The target was a putative restriction endonuclease domain-containing protein from the cyanobacterial group Oscillatoriophycideae, and the sequence used may be only one domain of it. The binder was a minibinder of 63 residues, built largely from β-strands. Every structure and every outcome below was computed, not measured: a call of better or worse binding is a prediction resting on how a modelled interface was judged.

Target sequence: MIGTTESVSLDRYRQTEQVCESRHEYHDGEVWEMPGASLNHNTIVVNLIARLKSCQTPPPLRLFSSDMRLWIPDYRRGLYPDIMVVLGDVLLNGDRDDEILNPSLIIEVLSPSTATFDRGDKFLFYRSIPQFQDYLLISQSDYRLEHYHRTSASQWLFEDYLSRNCEILLPSLGITLNGEDIYADVQIST

Starting binder sequence: MEEIIYKGYKFLEYYKTDKQFLLLLEDEEGKKYVFDLTAPVEVYELTATPDENGDAIVTRVKK

Backbone model:
Amino acid sequence: MIGTTESVSLDRYRQTEQVCESRHEYHDGEVWEMPGASLNHNTIVVNLIARLKSCQTPPPLRLFSSDMRLWIPDYRRGLYPDIMVVLGDVLLNGDRDDEILNPSLIIEVLSPSTATFDRGDKFLFYRSIPQFQDYLLISQSDYRLEHYHRTSASQWLFEDYLSRNCEILLPSLGITLNGEDIYADVQIST
Amino acid sequence: MEEIIYKGYKFLEYYKTDKQFLLLLEDEEGKKYVFDLTAPVEVYELTATPDENGDAIVTRVKK
Repeated sequence: MIGTTESVSLDRYRQTEQVCESRHEYHDGEVWEMPGASLNHNTIVVNLIARLKSCQTPPPLRLFSSDMRLWIPDYRRGLYPDIMVVLGDVLLNGDRDDEILNPSLIIEVLSPSTATFDRGDKFLFYRSIPQFQDYLLISQSDYRLEHYHRTSASQWLFEDYLSRNCEILLPSLGITLNGEDIYADVQIST
Repeated sequence: MEEIIYKGYKFLEYYKTDKQFLLLLEDEEGKKYVFDLTAPVEVYELTATPDENGDAIVTRVKK
């Protein structure tokens, strides 16, 4: 574009994203490249997927890794959370098969450069999802986990855990995660 | 400083940006809660952001 910087349309983003070798988030006209994952990040995600896949819930849950795009219509955001869980039927965006709308649980594995409130914008976007009930934030640099559970439209119970010796109840799923399982084979540097 | 009480909870801190307003609160048992005031509280402020025609966007503070 001569002499101007233009926002990227959704159609252009989606077309480009289909052929790119790396993933990009969409932020209402801006496109942000996602960084690669560390060994600790990947280990935690694998542990969580294994634990969650072994669960039997009514209704059955569907798990998605960071290769599945979440579309957030209210904020015009296309994101790739580390783990998304849908209870029951997956809702797709229109006729697409590559954007889901309705996670009940989102899990993010944090880098050391992020603080709880610095991730506030993602929490803002996720709170607009009607089915979103549980948000779990997991540090890869220390044994810290943070859990937000929706108790009403505008109220969330917040719990933090400062050791791997913990049990985290996820009320949306009716299951409990064990911190020792989450951090299995994870090495934390001093 | 005196403790601030909000709806029977001890106020711990707030997180406020141009897009959201959250309070961190604590009950008598030490359980923590986040209250999202973004939806029930519309905060307006006066902003003068010119577009190509010089139009201004007006933001008002609600009570």

The site on the target combined a helical stretch (G120, D121, F123, L124, R127) with neighbouring strands (R77, Y148 and the run from Q155 to E159) and the loop residue S154. It offered greasy and aromatic surface in F123, L124, Y148, W156, L157 and F158, along with charges of both signs.

The starting binder, the first template, met this site mostly through strands 3 and 4. On strand 4, the backbone of K32, V34 and D36 hydrogen-bonded with the backbone of the target's F158, W156 and S154, so the two proteins paired edge to edge. Side chains from the same strand filled in around that pairing: V34 against the target's Y148, F35 against Q155, K31 and Y33 against L157, and D36 in a salt bridge with R127. On strand 3, the side chain of Q20 hydrogen-bonded to the backbone of G120 and to R127, and L22 lay against F123 and R127. On strand 2, E13 and Y15 rested on F117. K19, in the loop between strands 2 and 3, touched L124 but sat near R77, a like charge.

The first variant carried two substitutions, V to L at position 34 and E to S at position 45. It came out as a predicted loss, and the template stood. V34 had lain against the target's Y148 in the middle of the paired strand, while E45, on strand 5, had no steady contact with the target. The model did not settle on a reliable placement for the variant, so its new contacts could not be read. Leucine is only slightly larger than valine and just as greasy, and nothing in the old contacts explains the result.

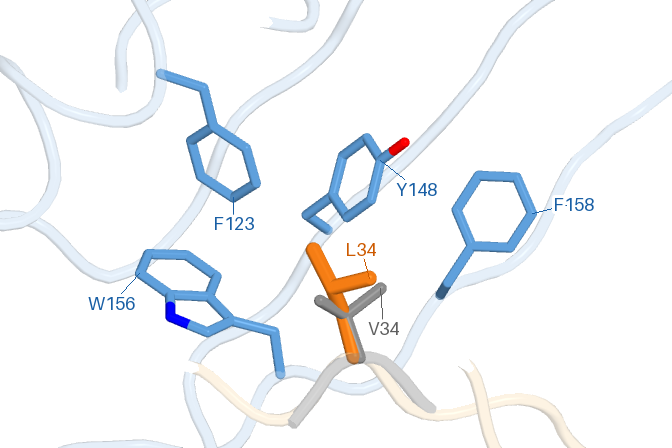
Close-up of V34L, with the old side chain in gray, the new one in orange and the target's F123, Y148, W156 and F158 in blue. These views use one predicted model apiece and draw its polar contacts as dashes; the text counts only contacts that most of the models share.

The next variant changed Y to L at position 15, K to R at position 19 and Q to E at position 20. This was again a predicted loss, and none of the three was kept. In the template, Y15 lay on the target's F117, K19 sat near R77 and against L124, and Q20 held G120 and R127 through hydrogen bonds. No dependable pose emerged for the replacements. One plausible contributor is the loss of an aromatic ring facing F117, though the three substitutions cannot be separated.

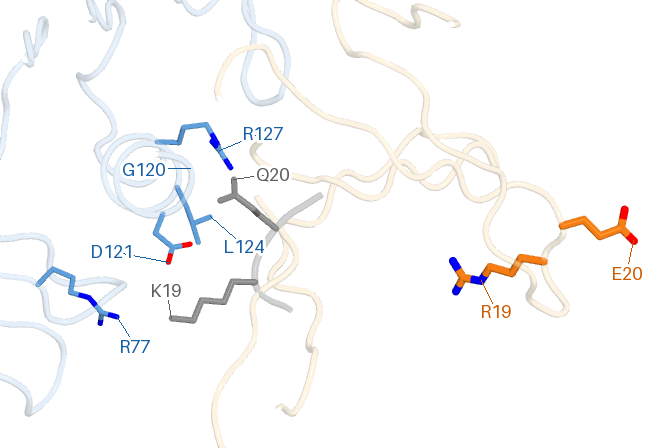
Close-up of Q20E and K19R, with the variant laid onto the earlier design's pose and the target's R77, G120, D121, L124 and R127 drawn.

Positions 19 and 20 were then changed together in another way, K to Y at 19 and Q to S at 20. The outcome was a predicted loss, and the template stayed as it was. The new tyrosine removed a positive charge from the neighbourhood of the target's R77, while the new serine replaced a side chain that had bonded to both G120 and R127. The modelled placement was too uncertain to show what either new residue touched. Serine is much shorter than glutamine, so it probably could not span the same two partners.

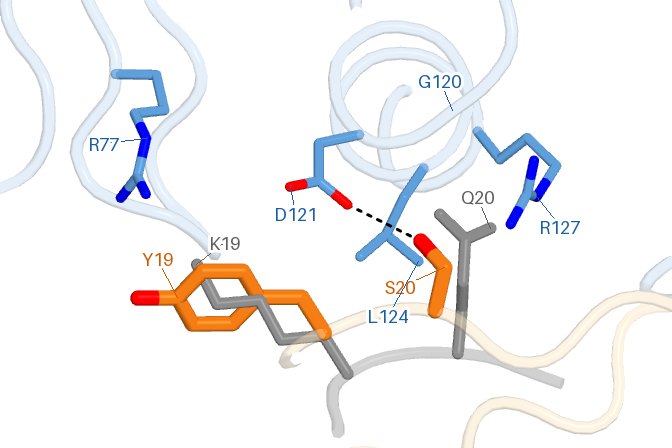
Close-up of Q20S and K19Y, with the target's R77, G120, D121, L124 and R127 drawn.

Three substitutions followed: Y to E at position 9, K to W at position 19 and L to I at position 24. The variant was a predicted loss and was set aside. Y9, in a loop, had made only slight contact with the target's Q155, and L24, on strand 3, had only grazed F158. K19 had been the more engaged of the three, against L124 and close to R77. Trading it for tryptophan took away the like charge near R77, yet the prediction did not improve. With no trustworthy pose to read, the contacts leave this loss unexplained.

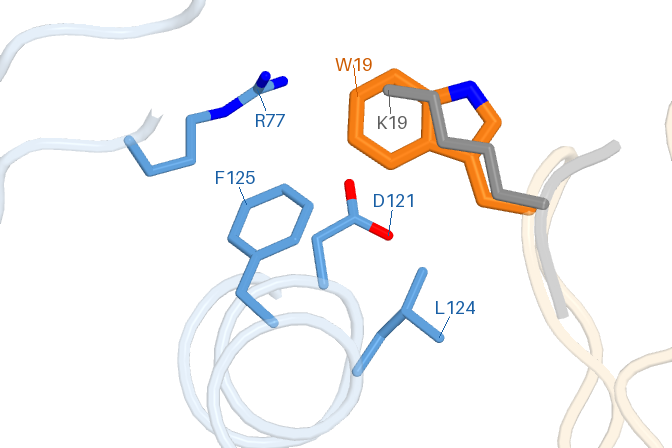
Close-up of K19W, with the target's R77, D121, L124 and F125 drawn.

Position 9 was changed again, this time Y to I, together with Q to R at position 20. That too was a predicted loss, so Y9 and Q20 remained. The larger change was at Q20, whose side chain had been hydrogen-bonded to the target's R127 and to the backbone of G120. The variant's own contacts could not be established. Arginine at position 20 would bring a positive charge towards the positive R127, which may have counted against it, though Y9I was present as well.

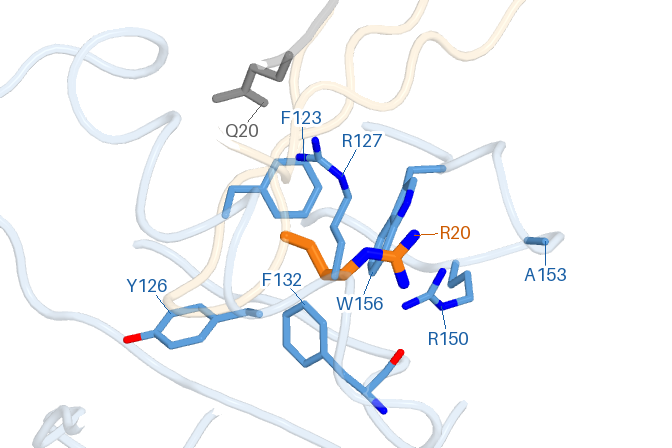
Close-up of Q20R, with the variant laid onto the earlier design's pose and the target's F123, Y126, R127, F132, R150, A153 and W156 drawn.

Another variant combined Y to I at position 15, L to Q at position 22 and F to Y at position 35. It gave a predicted loss, and the template did not change. Y15 had rested on the target's F117, L22 on F123 and R127, and F35 on Q155. Where the new side chains would sit remained unclear. The substitution at 22 put a polar amide where a greasy side chain had met the aromatic F123, a likely mismatch, but the other two changes may have contributed.

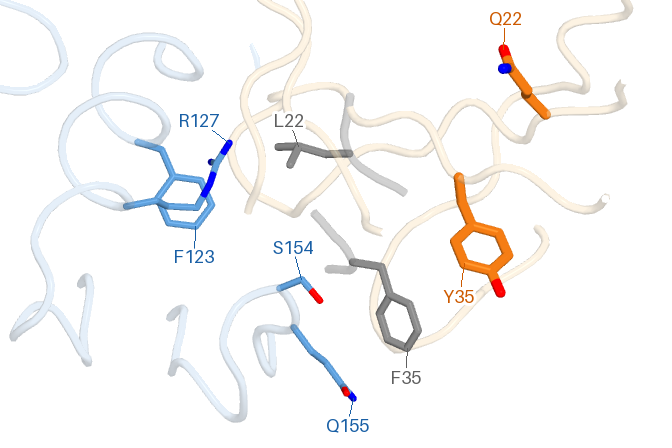
Close-up of F35Y and L22Q, with the variant laid onto the earlier design's pose and the target's F123, R127, S154 and Q155 drawn.

Y to I at position 15 was then paired with V to L at position 34. Here also the result was a predicted loss, with both original residues retained. Isoleucine is greasy but lacks the ring that Y15 had set against the target's F117, and that may have mattered. At 34, the template's valine had touched Y148 while its backbone paired with W156. The model gave no firm placement from which to judge the leucine, so its share of the loss is unknown.

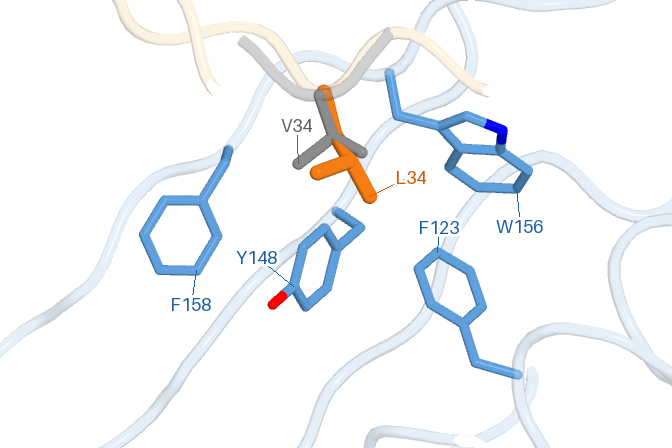
Close-up of V34L, with the target's F123, Y148, W156 and F158 drawn.

V to L at position 34 came up once more, now alongside E to K at position 13 and L to F at position 24. This variant was a large predicted gain, and all three substitutions were carried into a new template. L34 now reached the target's F123 and W156 as well as Y148, and kept its backbone pairing with W156. F24 lay firmly on F158, which L24 had only grazed. K13 no longer held any steady contact, whereas E13 had touched F117. The whole pose shifted, and K32 gained a salt bridge with E159. The extra greasy and aromatic contact at 24 and 34 probably helped, but the three changes arrived together and cannot be credited singly.

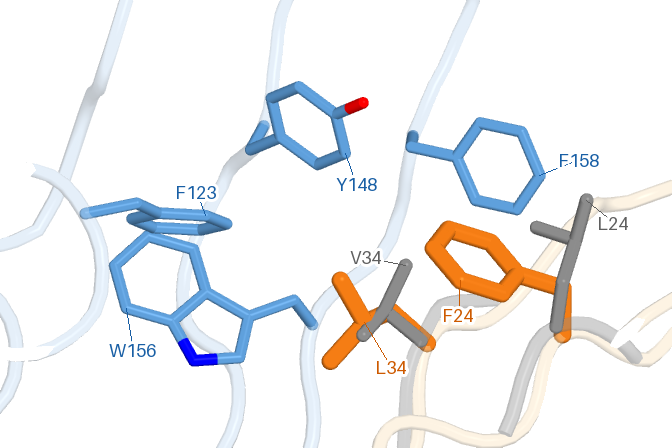
Close-up of V34L and L24F, with the target's F123, Y148, W156 and F158 drawn.

Working from that template, the next variant changed L to I at position 12 and F back to L at position 24. It was a large predicted loss, and F24 stayed. L12, on strand 2, had only skimmed the target's F158, whereas F24 had packed against it. The model could not place the variant with confidence. Losing the aromatic ring that faced F158 is a reasonable suspect, with L12I as a possible accomplice.

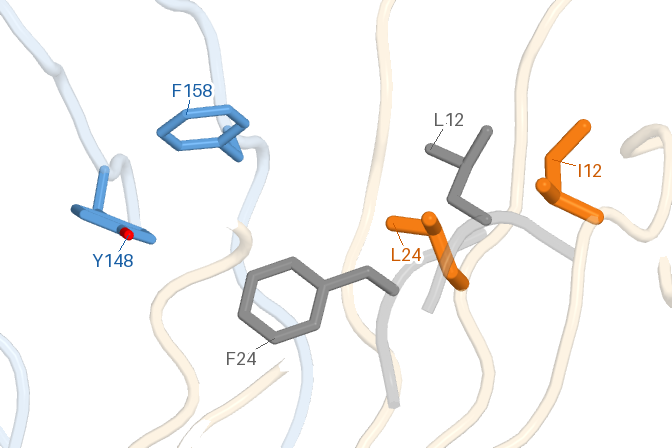
Close-up of F24L and L12I, with the target's Y148 and F158 drawn.

Three positions changed in the variant after that: Q to L at 20, K to Y at 32 and L back to V at 34. A large predicted loss resulted, and the template was left alone. The residues replaced were all well engaged: Q20 with the target's G120 and R127, K32 with F158 and E159, and L34 with F123, Y148 and W156. No convincing pose showed what took their place. Leucine at 20 cannot form side-chain hydrogen bonds, which offers one likely reason among several.

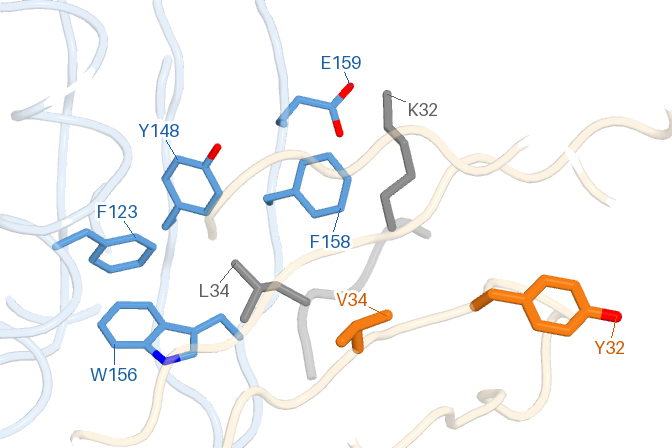
Close-up of L34V and K32Y, with the variant laid onto the earlier design's pose and the target's F123, Y148, W156, F158 and E159 drawn.

L to F at position 22 was tried with D to T at position 36. The variant was a large predicted loss, and neither substitution was adopted. In the shifted pose L22 made only light contact with the target's R127, while D36 was salt-bridged to that same arginine and paired with S154 through its backbone. The new contacts stayed unresolved. Threonine is polar but uncharged, so it could not keep the salt bridge, and that loss probably hurt.

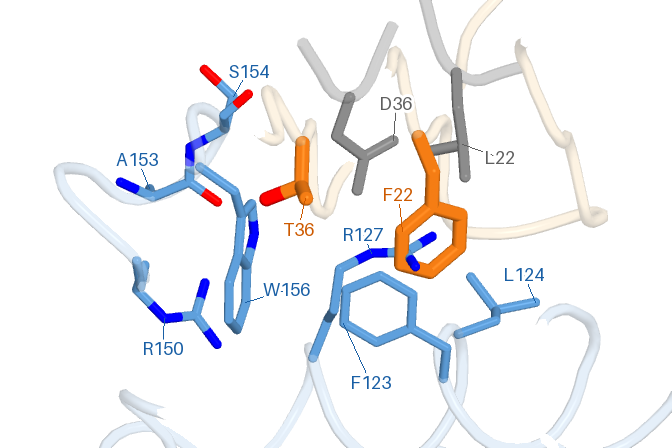
Close-up of L22F and D36T, with the variant laid onto the earlier design's pose and the target's F123, L124, R127, R150, A153, S154 and W156 drawn.

The same two positions changed again, L to Q at 22 and D to L at 36, with F to L at position 35 added. Once more a large loss was predicted, and the template held. F35 had lain against the target's Q155, next to the D36 that faced R127 and S154. The modelled interface was too unsettled to read. Leucine at 36 offers the positive R127 no charge and no polar group, a probable part of the problem, although L22Q and F35L might each have added to it.

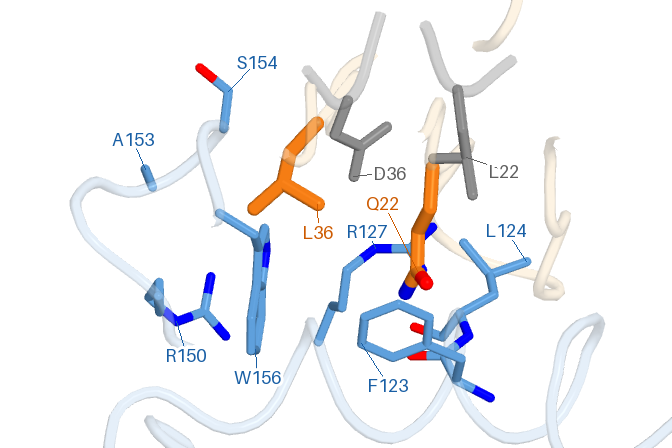
Close-up of D36L and L22Q, with the variant laid onto the earlier design's pose and the target's F123, L124, R127, R150, A153, S154 and W156 drawn.

Next, K to I at position 32 was combined with D to S at position 36. This was a large predicted loss, and K32 and D36 were both kept. In the template the two residues carried opposite charges to opposite partners, K32 to the target's E159 and D36 to R127. Neither isoleucine nor serine is charged, so both salt bridges would go, which may well account for much of the drop. The variant's actual contacts could not be determined.

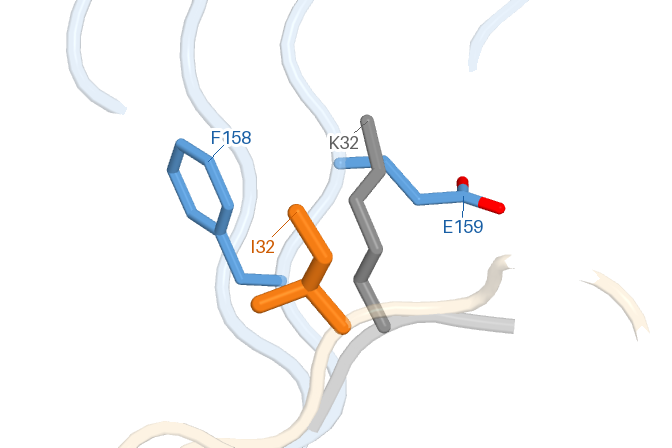
Close-up of K32I, with the target's F158 and E159 drawn.

A further variant changed K to E at position 19, F to L at position 24 and Y to W at position 33. It proved a large predicted loss and was not carried on, but this time the pose could be read. K19 had been salt-bridged to the target's D121, and E19 instead placed a like charge near it. L24 still packed on F158. W33 kept L157 but exchanged Q155 for T151. Elsewhere, K32 lost its salt bridge with E159 and L34 lost its contact with W156. The charge reversal at 19 is the clearest chemical fault, though its share cannot be isolated.

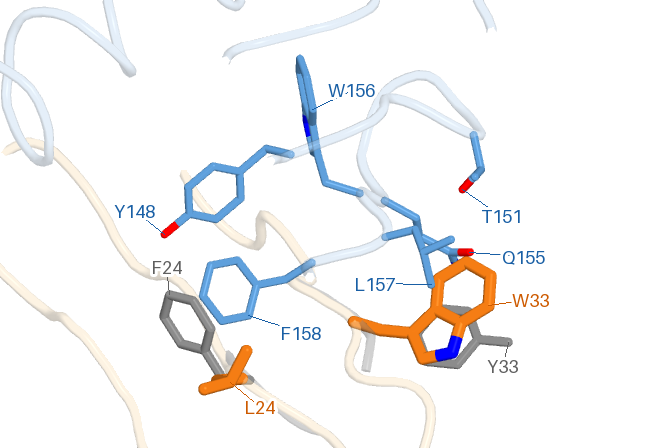
Close-up of Y33W and F24L, with the target's Y148, T151, Q155, W156, L157 and F158 drawn.

Then came I to K at position 5 and Y to Q at position 33. Together they brought a predicted gain, and both entered the template. Position 5, on strand 1, had no steady contact with the target before or after. At 33, tyrosine had packed on the target's Q155 and L157, and glutamine replaced that with a hydrogen bond to Q155. L22 regained contact with F123, while K19 gave up its contact with L124 and L34 its contact with F123. A polar side chain beside the polar Q155 is a plausible source of the improvement, but I5K was never tested apart from it.

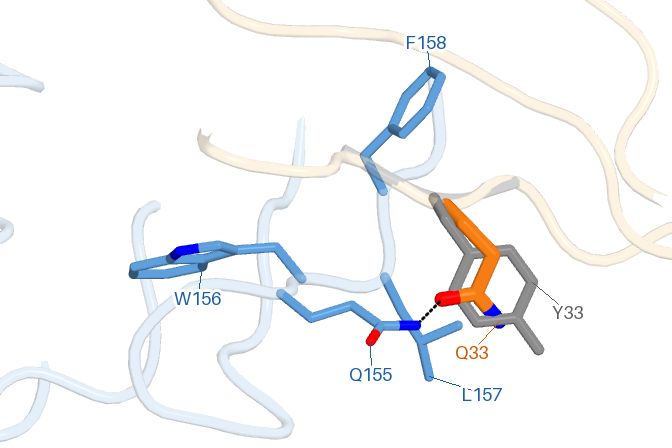
Close-up of Y33Q, with the target's Q155, W156, L157 and F158 drawn.

The last variant set F to L at position 24 beside E to S at position 45. It was a large predicted loss, and the template survived intact. E45 had no steady contact with the target, whereas F24 packed on F158. No reliable pose was available for comparison. As before, the missing aromatic ring at 24 is the likelier reason, without being proven.

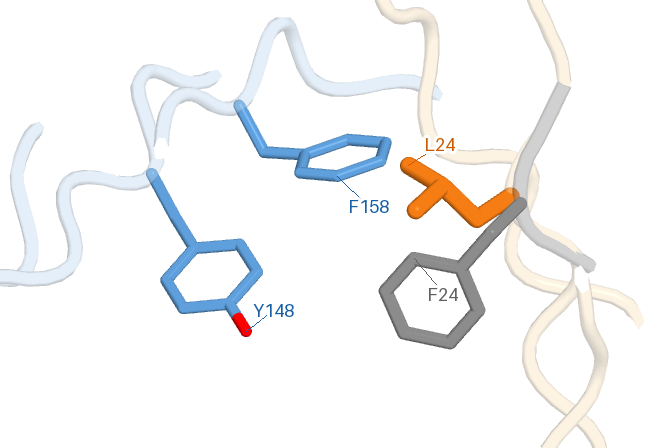
Close-up of F24L, with the variant laid onto the earlier design's pose and the target's Y148 and F158 drawn.

The best design overall was therefore the template carrying I5K, E13K, L24F, Y33Q and V34L, a large predicted gain over the starting binder.

Final binder sequence: MEEIKYKGYKFLKYYKTDKQFLLFLEDEEGKKQLFDLTAPVEVYELTATPDENGDAIVTRVKK

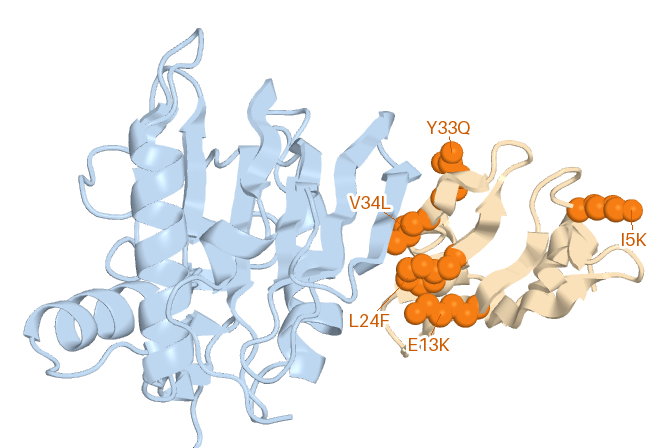
The whole final complex, with the target in pale blue, the binder in pale orange and the side chains that differ from the start shown as orange spheres.

Taken together, the predictions favor a binder that pairs its strand 4 with the target's strand from Q155 to F158 and on to the loop at S154, through the backbone of positions 32, 34 and 36. Side chains then have distinct jobs. Position 24 wants an aromatic ring against F158: phenylalanine arrived with a large gain, and every variant that returned it to leucine lost, always in company. Position 34 seems to suit leucine against Y148 and W156, but only in the right setting, since the same substitution sat in two losing variants before it appeared in a winning one.

Polar and charged positions look just as demanding. Position 20 favors glutamine, which bonds to G120 and R127; glutamate, serine, arginine and leucine all appeared in losing variants. Position 36 favors aspartate opposite R127, and the uncharged threonine, leucine and serine all came with large losses. Position 32 favors lysine, which can meet E159. Position 33 seems better served by glutamine, facing Q155, than by tyrosine or tryptophan. Lysine is the safest choice at 19 despite the nearby R77, as arginine, tyrosine, tryptophan and glutamate all featured in losses.

Among the greasy contacts, tyrosine at 15, leucine at 22 and phenylalanine at 35 are best left in place, since no variant that altered them gained. The things to avoid are uncharged residues opposite R127, a negative charge near D121, and loss of the ring over F158. Most of these lessons come from substitutions made together, so they are leanings to test singly, not settled rules.